Q: What are the two sequences?

A: The target is a putative DnaJ domain-containing protein from Apicomplexa, possibly just one domain of it: MTKDMKGFEAPMTRSEAYQILRLGPTASKEKILQTHKQLMLRNHPDNGGSTYVAAKVNEAKEKLLRG

The starting design is an 89-residue minibinder: PLKEIKEKLELLKVIMKNASLKTLEVVIEDFKKAGNVDMALILKEYLNEIKSEGYSNMTGEGVAELILYDIETYGEEFEEELEELKANQ

Modelled complex:
């Protein structure tokens, strides 16, 4: 498959993005940004996190803010 | 240390819902590079066992769920096993 990670996994859904951020569908934009910041700090490679996980947390934020 | 491990596994369970075991290998390498010995060792130990048993259809979610189940079931015994595993590295 020639796509980055797309060929191995389905595109992220809004439901998955909410689950990743541990938020409900009524979460404000401010809460989404706050949660993303906290998760990035906890999952940053400098703090023992996975680059793959950090990328997915970013994708979750982008999914919810673009929708 | 089990609290942070559980938090990361809960996140991995969601992130790797349909992810192959090859994706899990990428995640294990990430944790190794980051110096997260606990996560790297746990994930690798379970992955090796699953591969040796021939569970080719298990996902990264399945591996994370299995580990979470064992942590909840064995508690401090799981933590002791992890420390022994680290000591034998």
């Amino acid at each position: 498959m020639t796509k980055d990670m797309k060929g191995f996994e389905a595109p992220m859904t809004r439901s998955e993005a909410y689950q990743i951020l541990r938020l409900g569908p009524t979460a404000s934009k401010e809460k989404i940004l706050q949660t993303h910041k906290q998760l990035m700090l906890r999952n940053h490679p400098d703090n023992g996190g996975s680059t793959y996980v950090a990328a997915k947390v970013n994708e979750a934020k982008e999914k919810l803010l673009r929708g | 240390p089990l609290k942070e491990i559980k938090e990361k596994l809960e996140l991995l369970k969601v992130i790797m819902k349909n992810a192959s075991l090859k994706t899990l290998e990428v995640v294990i390498e990430d944790f190794k590079k980051a110096g997260n010995v606990d996560m790297a060792l746990i994930l690798k130990e379970y992955l090796n066992e699953i591969k040796s048993e021939g569970y080719s259809n298990m996902t990264g979610e399945g591996v994370a769920e299995l580990i979470l189940y064992d942590i909840e079931t064995y508690g401090e015994e799981f933590e002791e096993e992890l420390e022994e595993l680290k000591a034998n590295q």

Q: Where do they meet?

A: The binder's first two helices lie against the target's helical residues I20, R42 and T51 to K56, and its loop from P45 to S50. All structures and outcomes here are computed predictions, untested by experiment.

Q: What does V27Q+F31R do? Binder V27 rests on target Y52, and F31 on target G48, G49 and S50.

A: It ranks lower than the start, with no reliable bound structure. Making two nonpolar contacts polar probably costs packing.

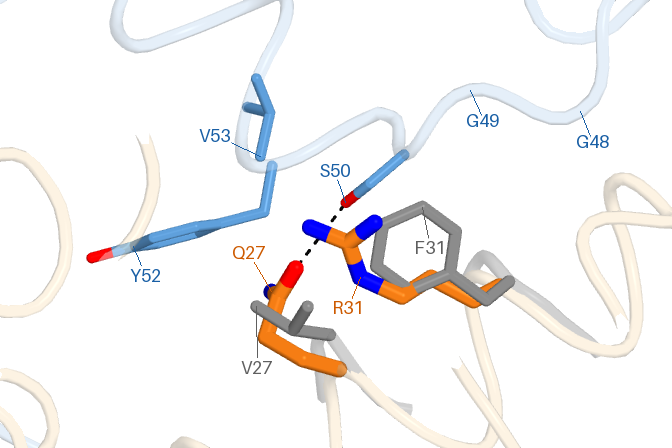
F31R and V27Q near target G48 to S50 and Y52, with old side chains gray, new ones orange and target residues blue. Here and below, any dashes link polar atoms that lie close in one sampled model; the text goes by what most predictions agree on, which may be fewer bonds.

Q: And D30R+A34S? Binder D30 hydrogen-bonds to target S50 and the backbone of T51 and Y52; A34 touches target P45 and G48.

A: This mutant underperforms in silico, and its placement is uncertain. Arginine may fit poorly where backbone NH groups welcome an acceptor.

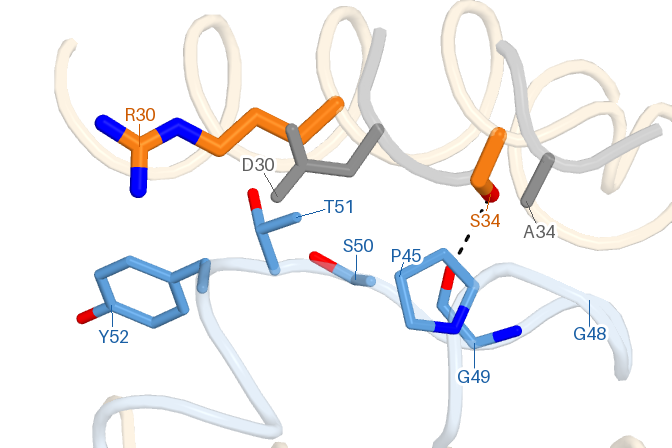
D30R and A34S near target P45 and G48 to Y52.

Q: D30E+F31N changes the same aspartate and the ring on the target's loop.

A: It is inferior by the score, with no dependable pose. The acid remains, so losing the ring is the likelier cause.

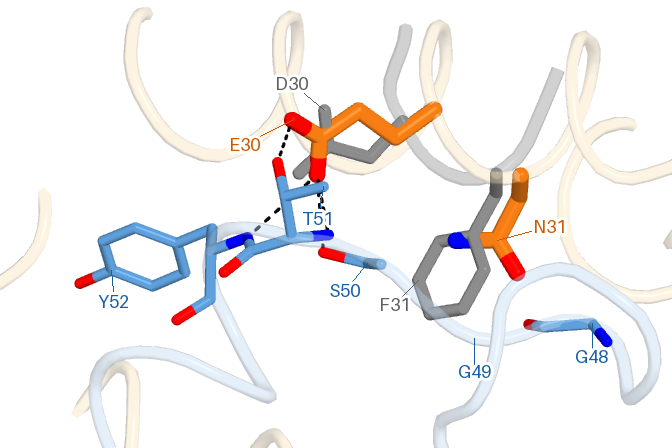
D30E and F31N near target G48 to Y52.

Q: What about I15T+D30E? Binder I15 packs against target I20, Y52, V53 and K56.

A: The ranking hardly moves, so the start stays. Binder E30 keeps the aspartate's hydrogen bonds, while T15 retains target I20 and K56 and bonds to Y52 through backbone. Tolerance of D30E points further to F31N as the previous mutant's problem.

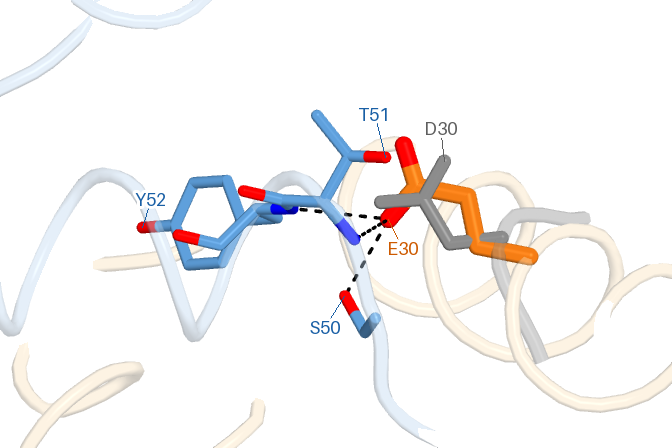
D30E beside target S50, T51 and Y52.

Q: E10D+F31W alters a binder glutamate with no stable contact, and the loop-facing ring.

A: The pair is expected to hurt, and no convincing complex emerges. Tryptophan may be too bulky there.

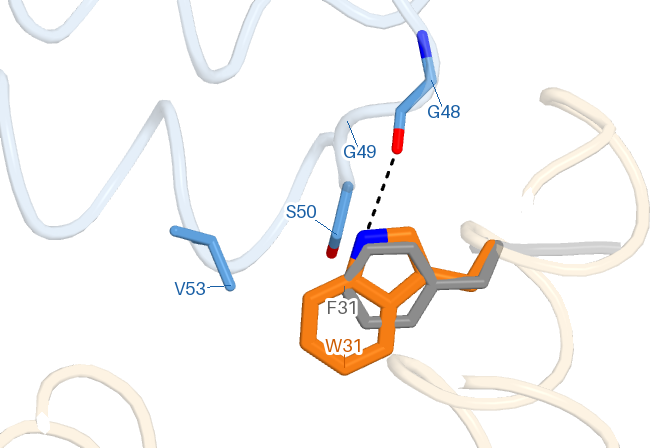
F31W near target G48 to S50 and V53.

Q: How does I15W+T23P+A34Y+N36Y fare? Besides I15 and A34, it replaces binder T23, on target Y52, and N36, bonded to target G48's backbone.

A: It ranks lower, without a trustworthy pose. Three large rings could crowd the interface, and proline could disturb the binder's second helix.

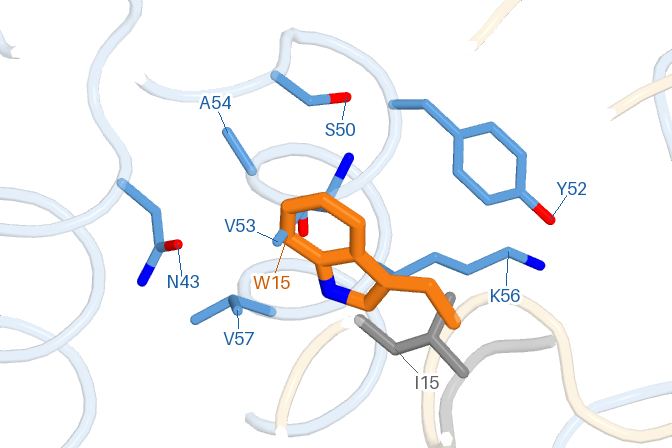
I15W, laid onto the earlier pose, near target Y52, V53, K56 and V57.

Q: F31Y+A34E changes two binder residues touching target G48.

A: The mutant underperforms in silico and has no clear docking position. Glutamate may be awkward against the target's proline and glycine, though neither mutation is isolated.

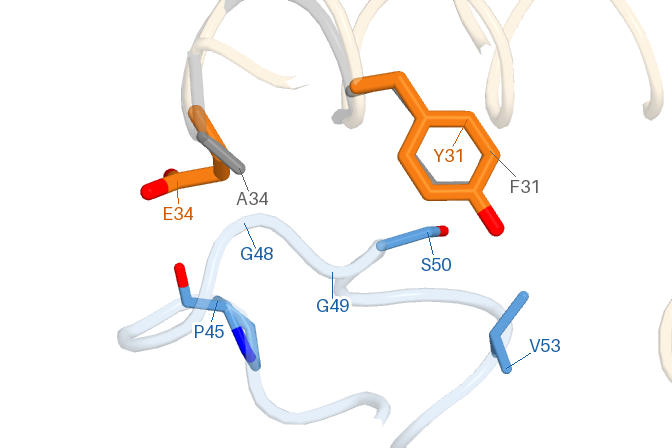
F31Y and A34E near target P45 and G48 to S50.

Q: And K8N+I15P+F31Y+N36Y? Binder K8 bonds to target R42's backbone; the others contact the helical patch and loop.

A: By the score it is inferior, and the complex is uncertain. Proline may distort the binder's first helix, and two hydrogen bonds are at risk.

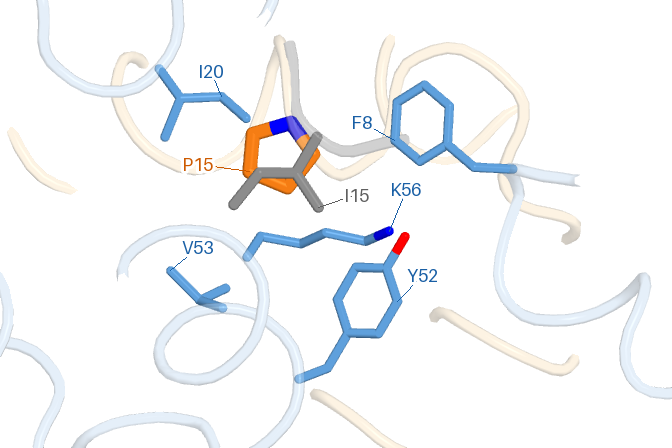
I15P near target I20, Y52, V53 and K56.

Q: In L11N+V14I, binder L11 starts on target V53, and V14 on target Q19 and I20.

A: This ranks lower, with no reliable placement. Asparagine is plausibly too short and polar to replace leucine against valine.

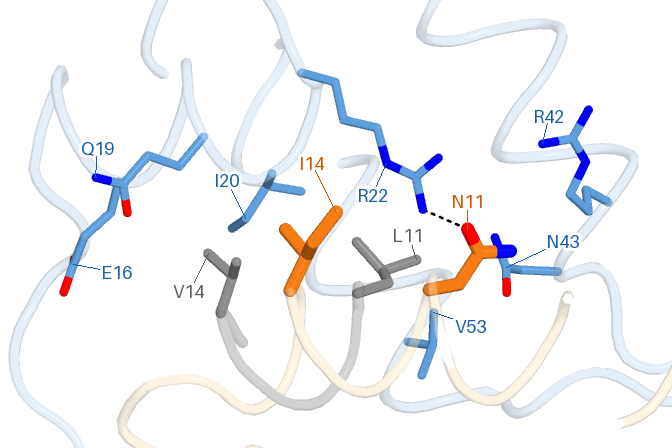
V14I and L11N near target Q19, I20 and V53.

Q: What of V14K+N18H+A19L+A34R? Alongside V14 and A34, it changes binder N18 and A19, which graze target F8 and E9.

A: These are expected to hurt, leaving no credible pose. Arginine may crowd the target's loop, but four simultaneous mutations obscure the cause.

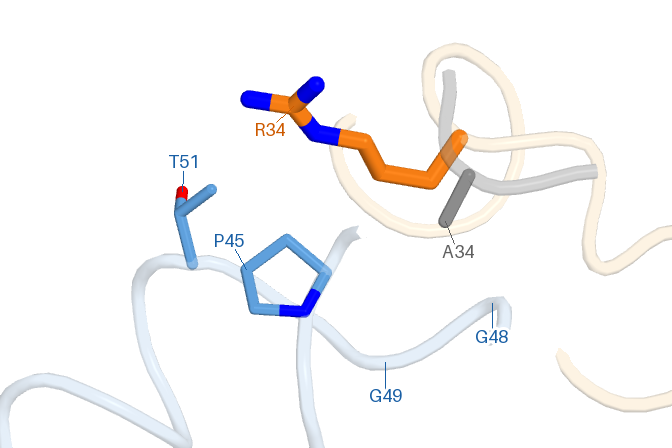
A34R near target P45, G48, G49 and T51.

Q: I15V+F31Y revisits the binder residues on target I20 and the glycine loop.

A: It outperforms the start in silico and becomes the best design so far. Binder V15 keeps target I20 and K56, and Y31 covers G48 to S50 as before. These contacts don't explain the gain, but the earlier F31Y mutants probably suffered from their other mutations.

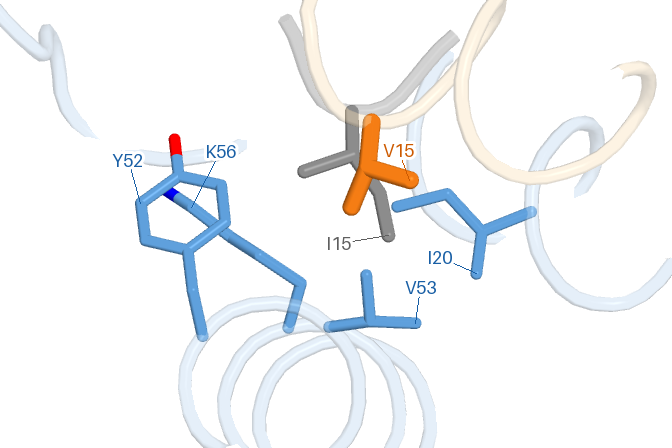
I15V near target I20, Y52, V53 and K56.

Q: Building on that, what does L12M+V14R do? Binder L12 only brushes target V53, while V14 lies on target Q19 and I20.

A: It is superior by the score, and both mutations are carried forward. Binder R14 hydrogen-bonds to the backbone of target Q19 and I20 and packs against I20 and R22, despite R22's like charge. Binder L11 gains target L39, N43 and V57, while A34 loses target P45. With M12 still marginal, arginine's reach to backbone carbonyls is the likelier benefit.

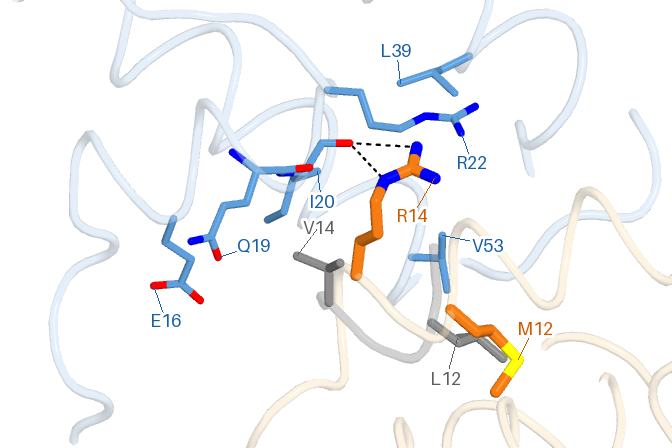
V14R and L12M near target Q19, I20, R22 and V53.

Q: And E7D+M16L? Binder E7 forms a salt bridge with target R42, and M16 skims target Y52.

A: It is about level with the best design so far and isn't kept. The shorter acid preserves the bridge, and binder L16 packs on target Y52 without evident benefit.

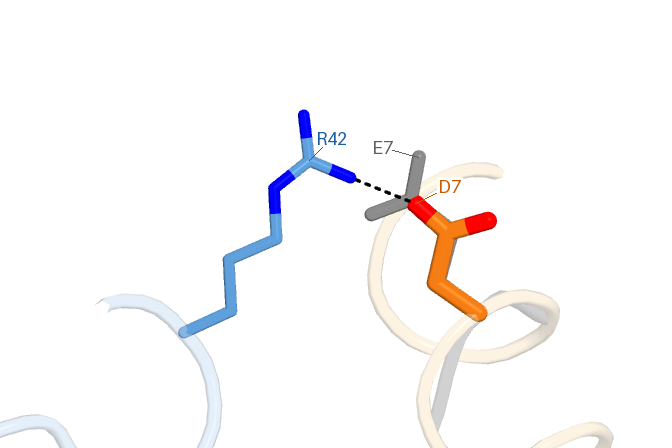
E7D beside target R42.

Q: What about M16F+T23E+Y31L+L82K? Binder M16 and T23 adjoin target Y52, Y31 covers the loop, and L82 has no lasting contact.

A: The mutant ranks lower. Binder F16 packs on target Y52 and E23 hydrogen-bonds to it, but L31 loses target G48 and V15 loses target V53. The lost packing may outweigh the additions.

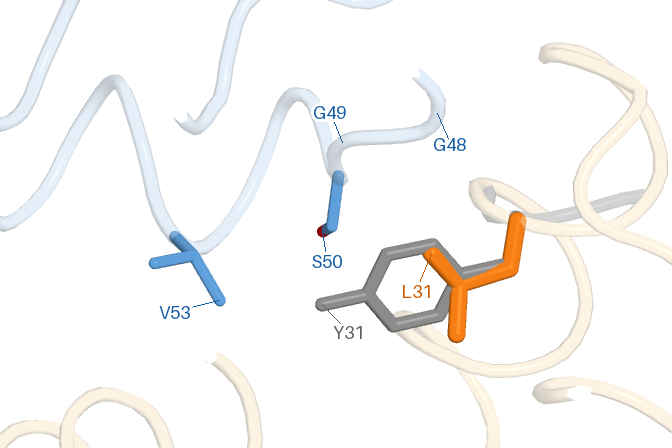
Y31L near target G48 to S50 and V53.

Q: E7Y+L11I replaces the binder's salt-bridging acid and the leucine touching target L39, N43, V53 and V57.

A: This is expected to hurt. Binder Y7 packs on target R42 and bonds to N43, but I11 keeps only V53, and R14 loses its bond to target Q19. New salt bridges, from binder E4 and E10 to target R42 and R22, apparently cannot compensate. Isoleucine's branching may limit its reach.

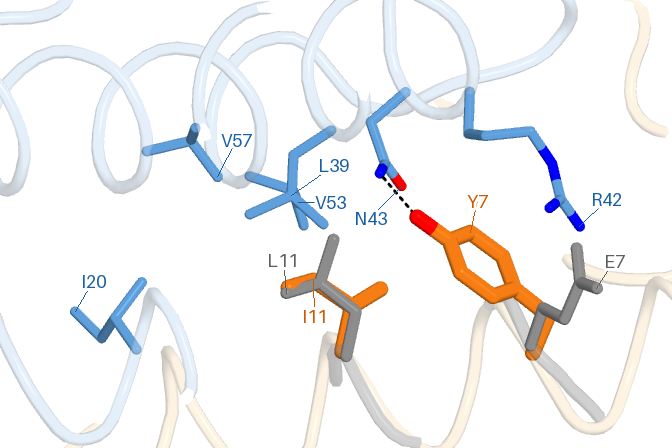
L11I and E7Y near target L39, R42, N43, V53 and V57.

Q: Y31L+N57K pairs the loop-covering position with a binder residue lacking steady contact.

A: It is far inferior by the score. Binder L31 again loses target G48, while K57 makes no stable contact. This suggests that a flat ring covers exposed glycine backbone better than leucine does.

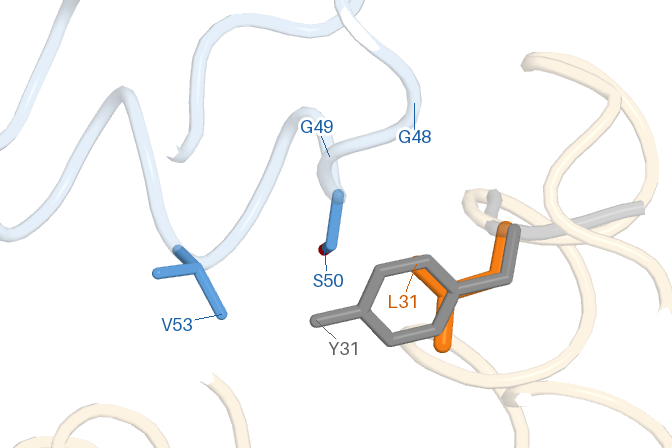
Y31L beside target G48 to S50 and V53.

Q: And K8R+K17R+D30T+Y31R? Binder K8 bonds to target R42, K17 grazes target Q19, and D30 and Y31 hold the region around target S50.

A: It ranks far lower, with no believable pose. Losing the ring is a likely contributor, as in the other mutants lacking it.

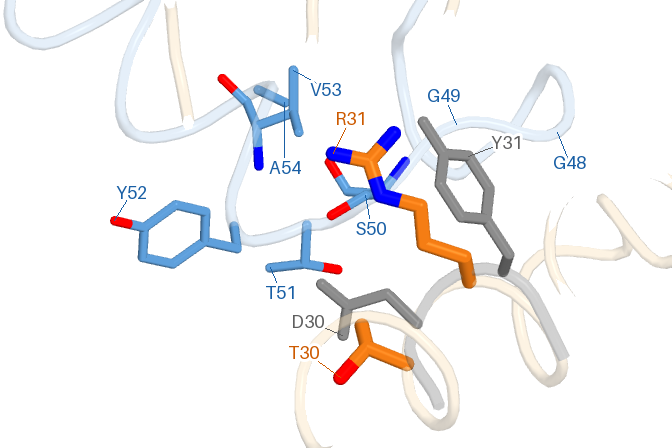
D30T and Y31R, laid onto the earlier pose, near target G48 to Y52.

Q: How about K3E+E7D+G62K+D70R? Of these binder residues, only E7 has a steady partner, target R42.

A: The mutant outperforms the best design so far in silico and replaces it. Binder D7 keeps the bridge, and the others still make no steady contact. Since E7D earlier came with no change, overall charge or folding may matter; the contacts offer no explanation.

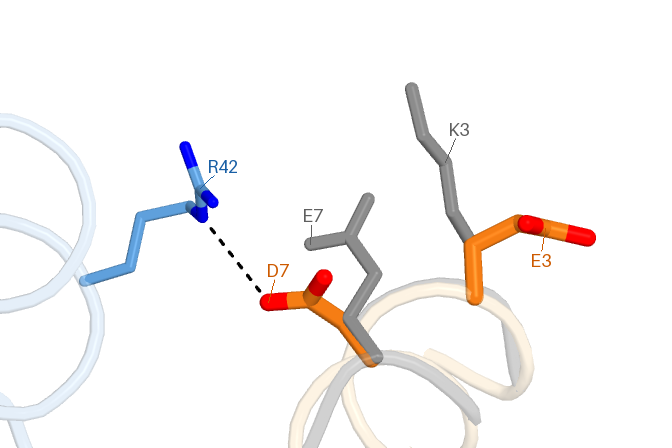
E7D and K3E with target R42.

Q: M16L+D30G changes the binder methionine grazing target Y52 and the aspartate bonded to target S50, T51 and Y52.

A: The ranking is essentially unchanged, and neither mutation is kept. Binder G30 loses those bonds and L16 remains marginal. Binder V27 gains a backbone bond to target S50 and V26 meets target Y52, which may compensate.

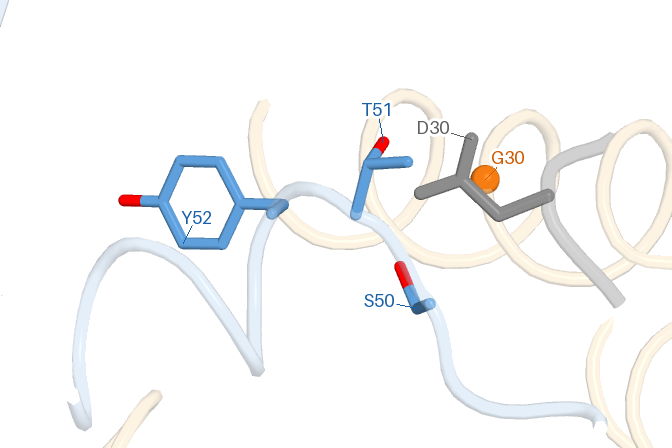
D30G beside target S50, T51 and Y52.

Q: Which design is best overall?

A: The one carrying K3E+E7D+L12M+V14R+I15V+F31Y+G62K+D70R, which ranks far above the start and has a confidently predicted interface: PLEEIKDKLELMKRVMKNASLKTLEVVIEDYKKAGNVDMALILKEYLNEIKSEGYSNMTGEKVAELILYRIETYGEEFEEELEELKANQ

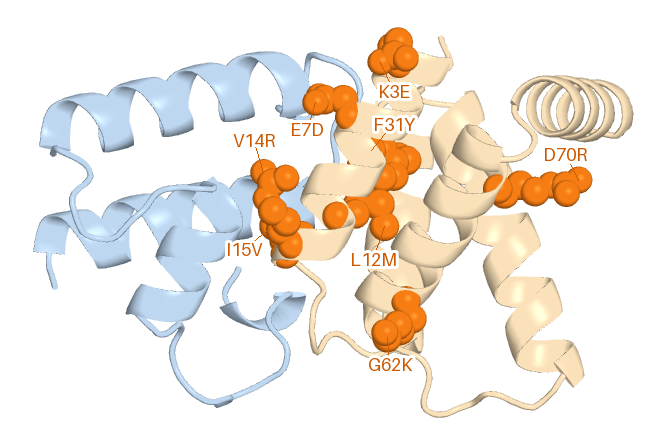
The final complex, with the target pale blue, the binder pale orange and changed side chains as orange spheres.

Q: What does this target want from a binder?

A: The predictions favor tyrosine or phenylalanine at binder position 31, over target G48 to S50, and leucine at 11, against target L39, N43, V53 and V57. They favor arginine at 14, reaching the backbone of target Q19 and I20, a modest side chain such as valine at 15, and an acid at 7 for target R42. An acid at 30 bonds well around target S50, though glycine is tolerated. Binder K8, T23, V27, A34 and N36 complete the main contacts.

The predictions disfavor tryptophan or nonaromatic residues at 31, replacing L11 or the small A34, and prolines in the contacting helices. Because these mutations always come in groups, each individual preference is an inference.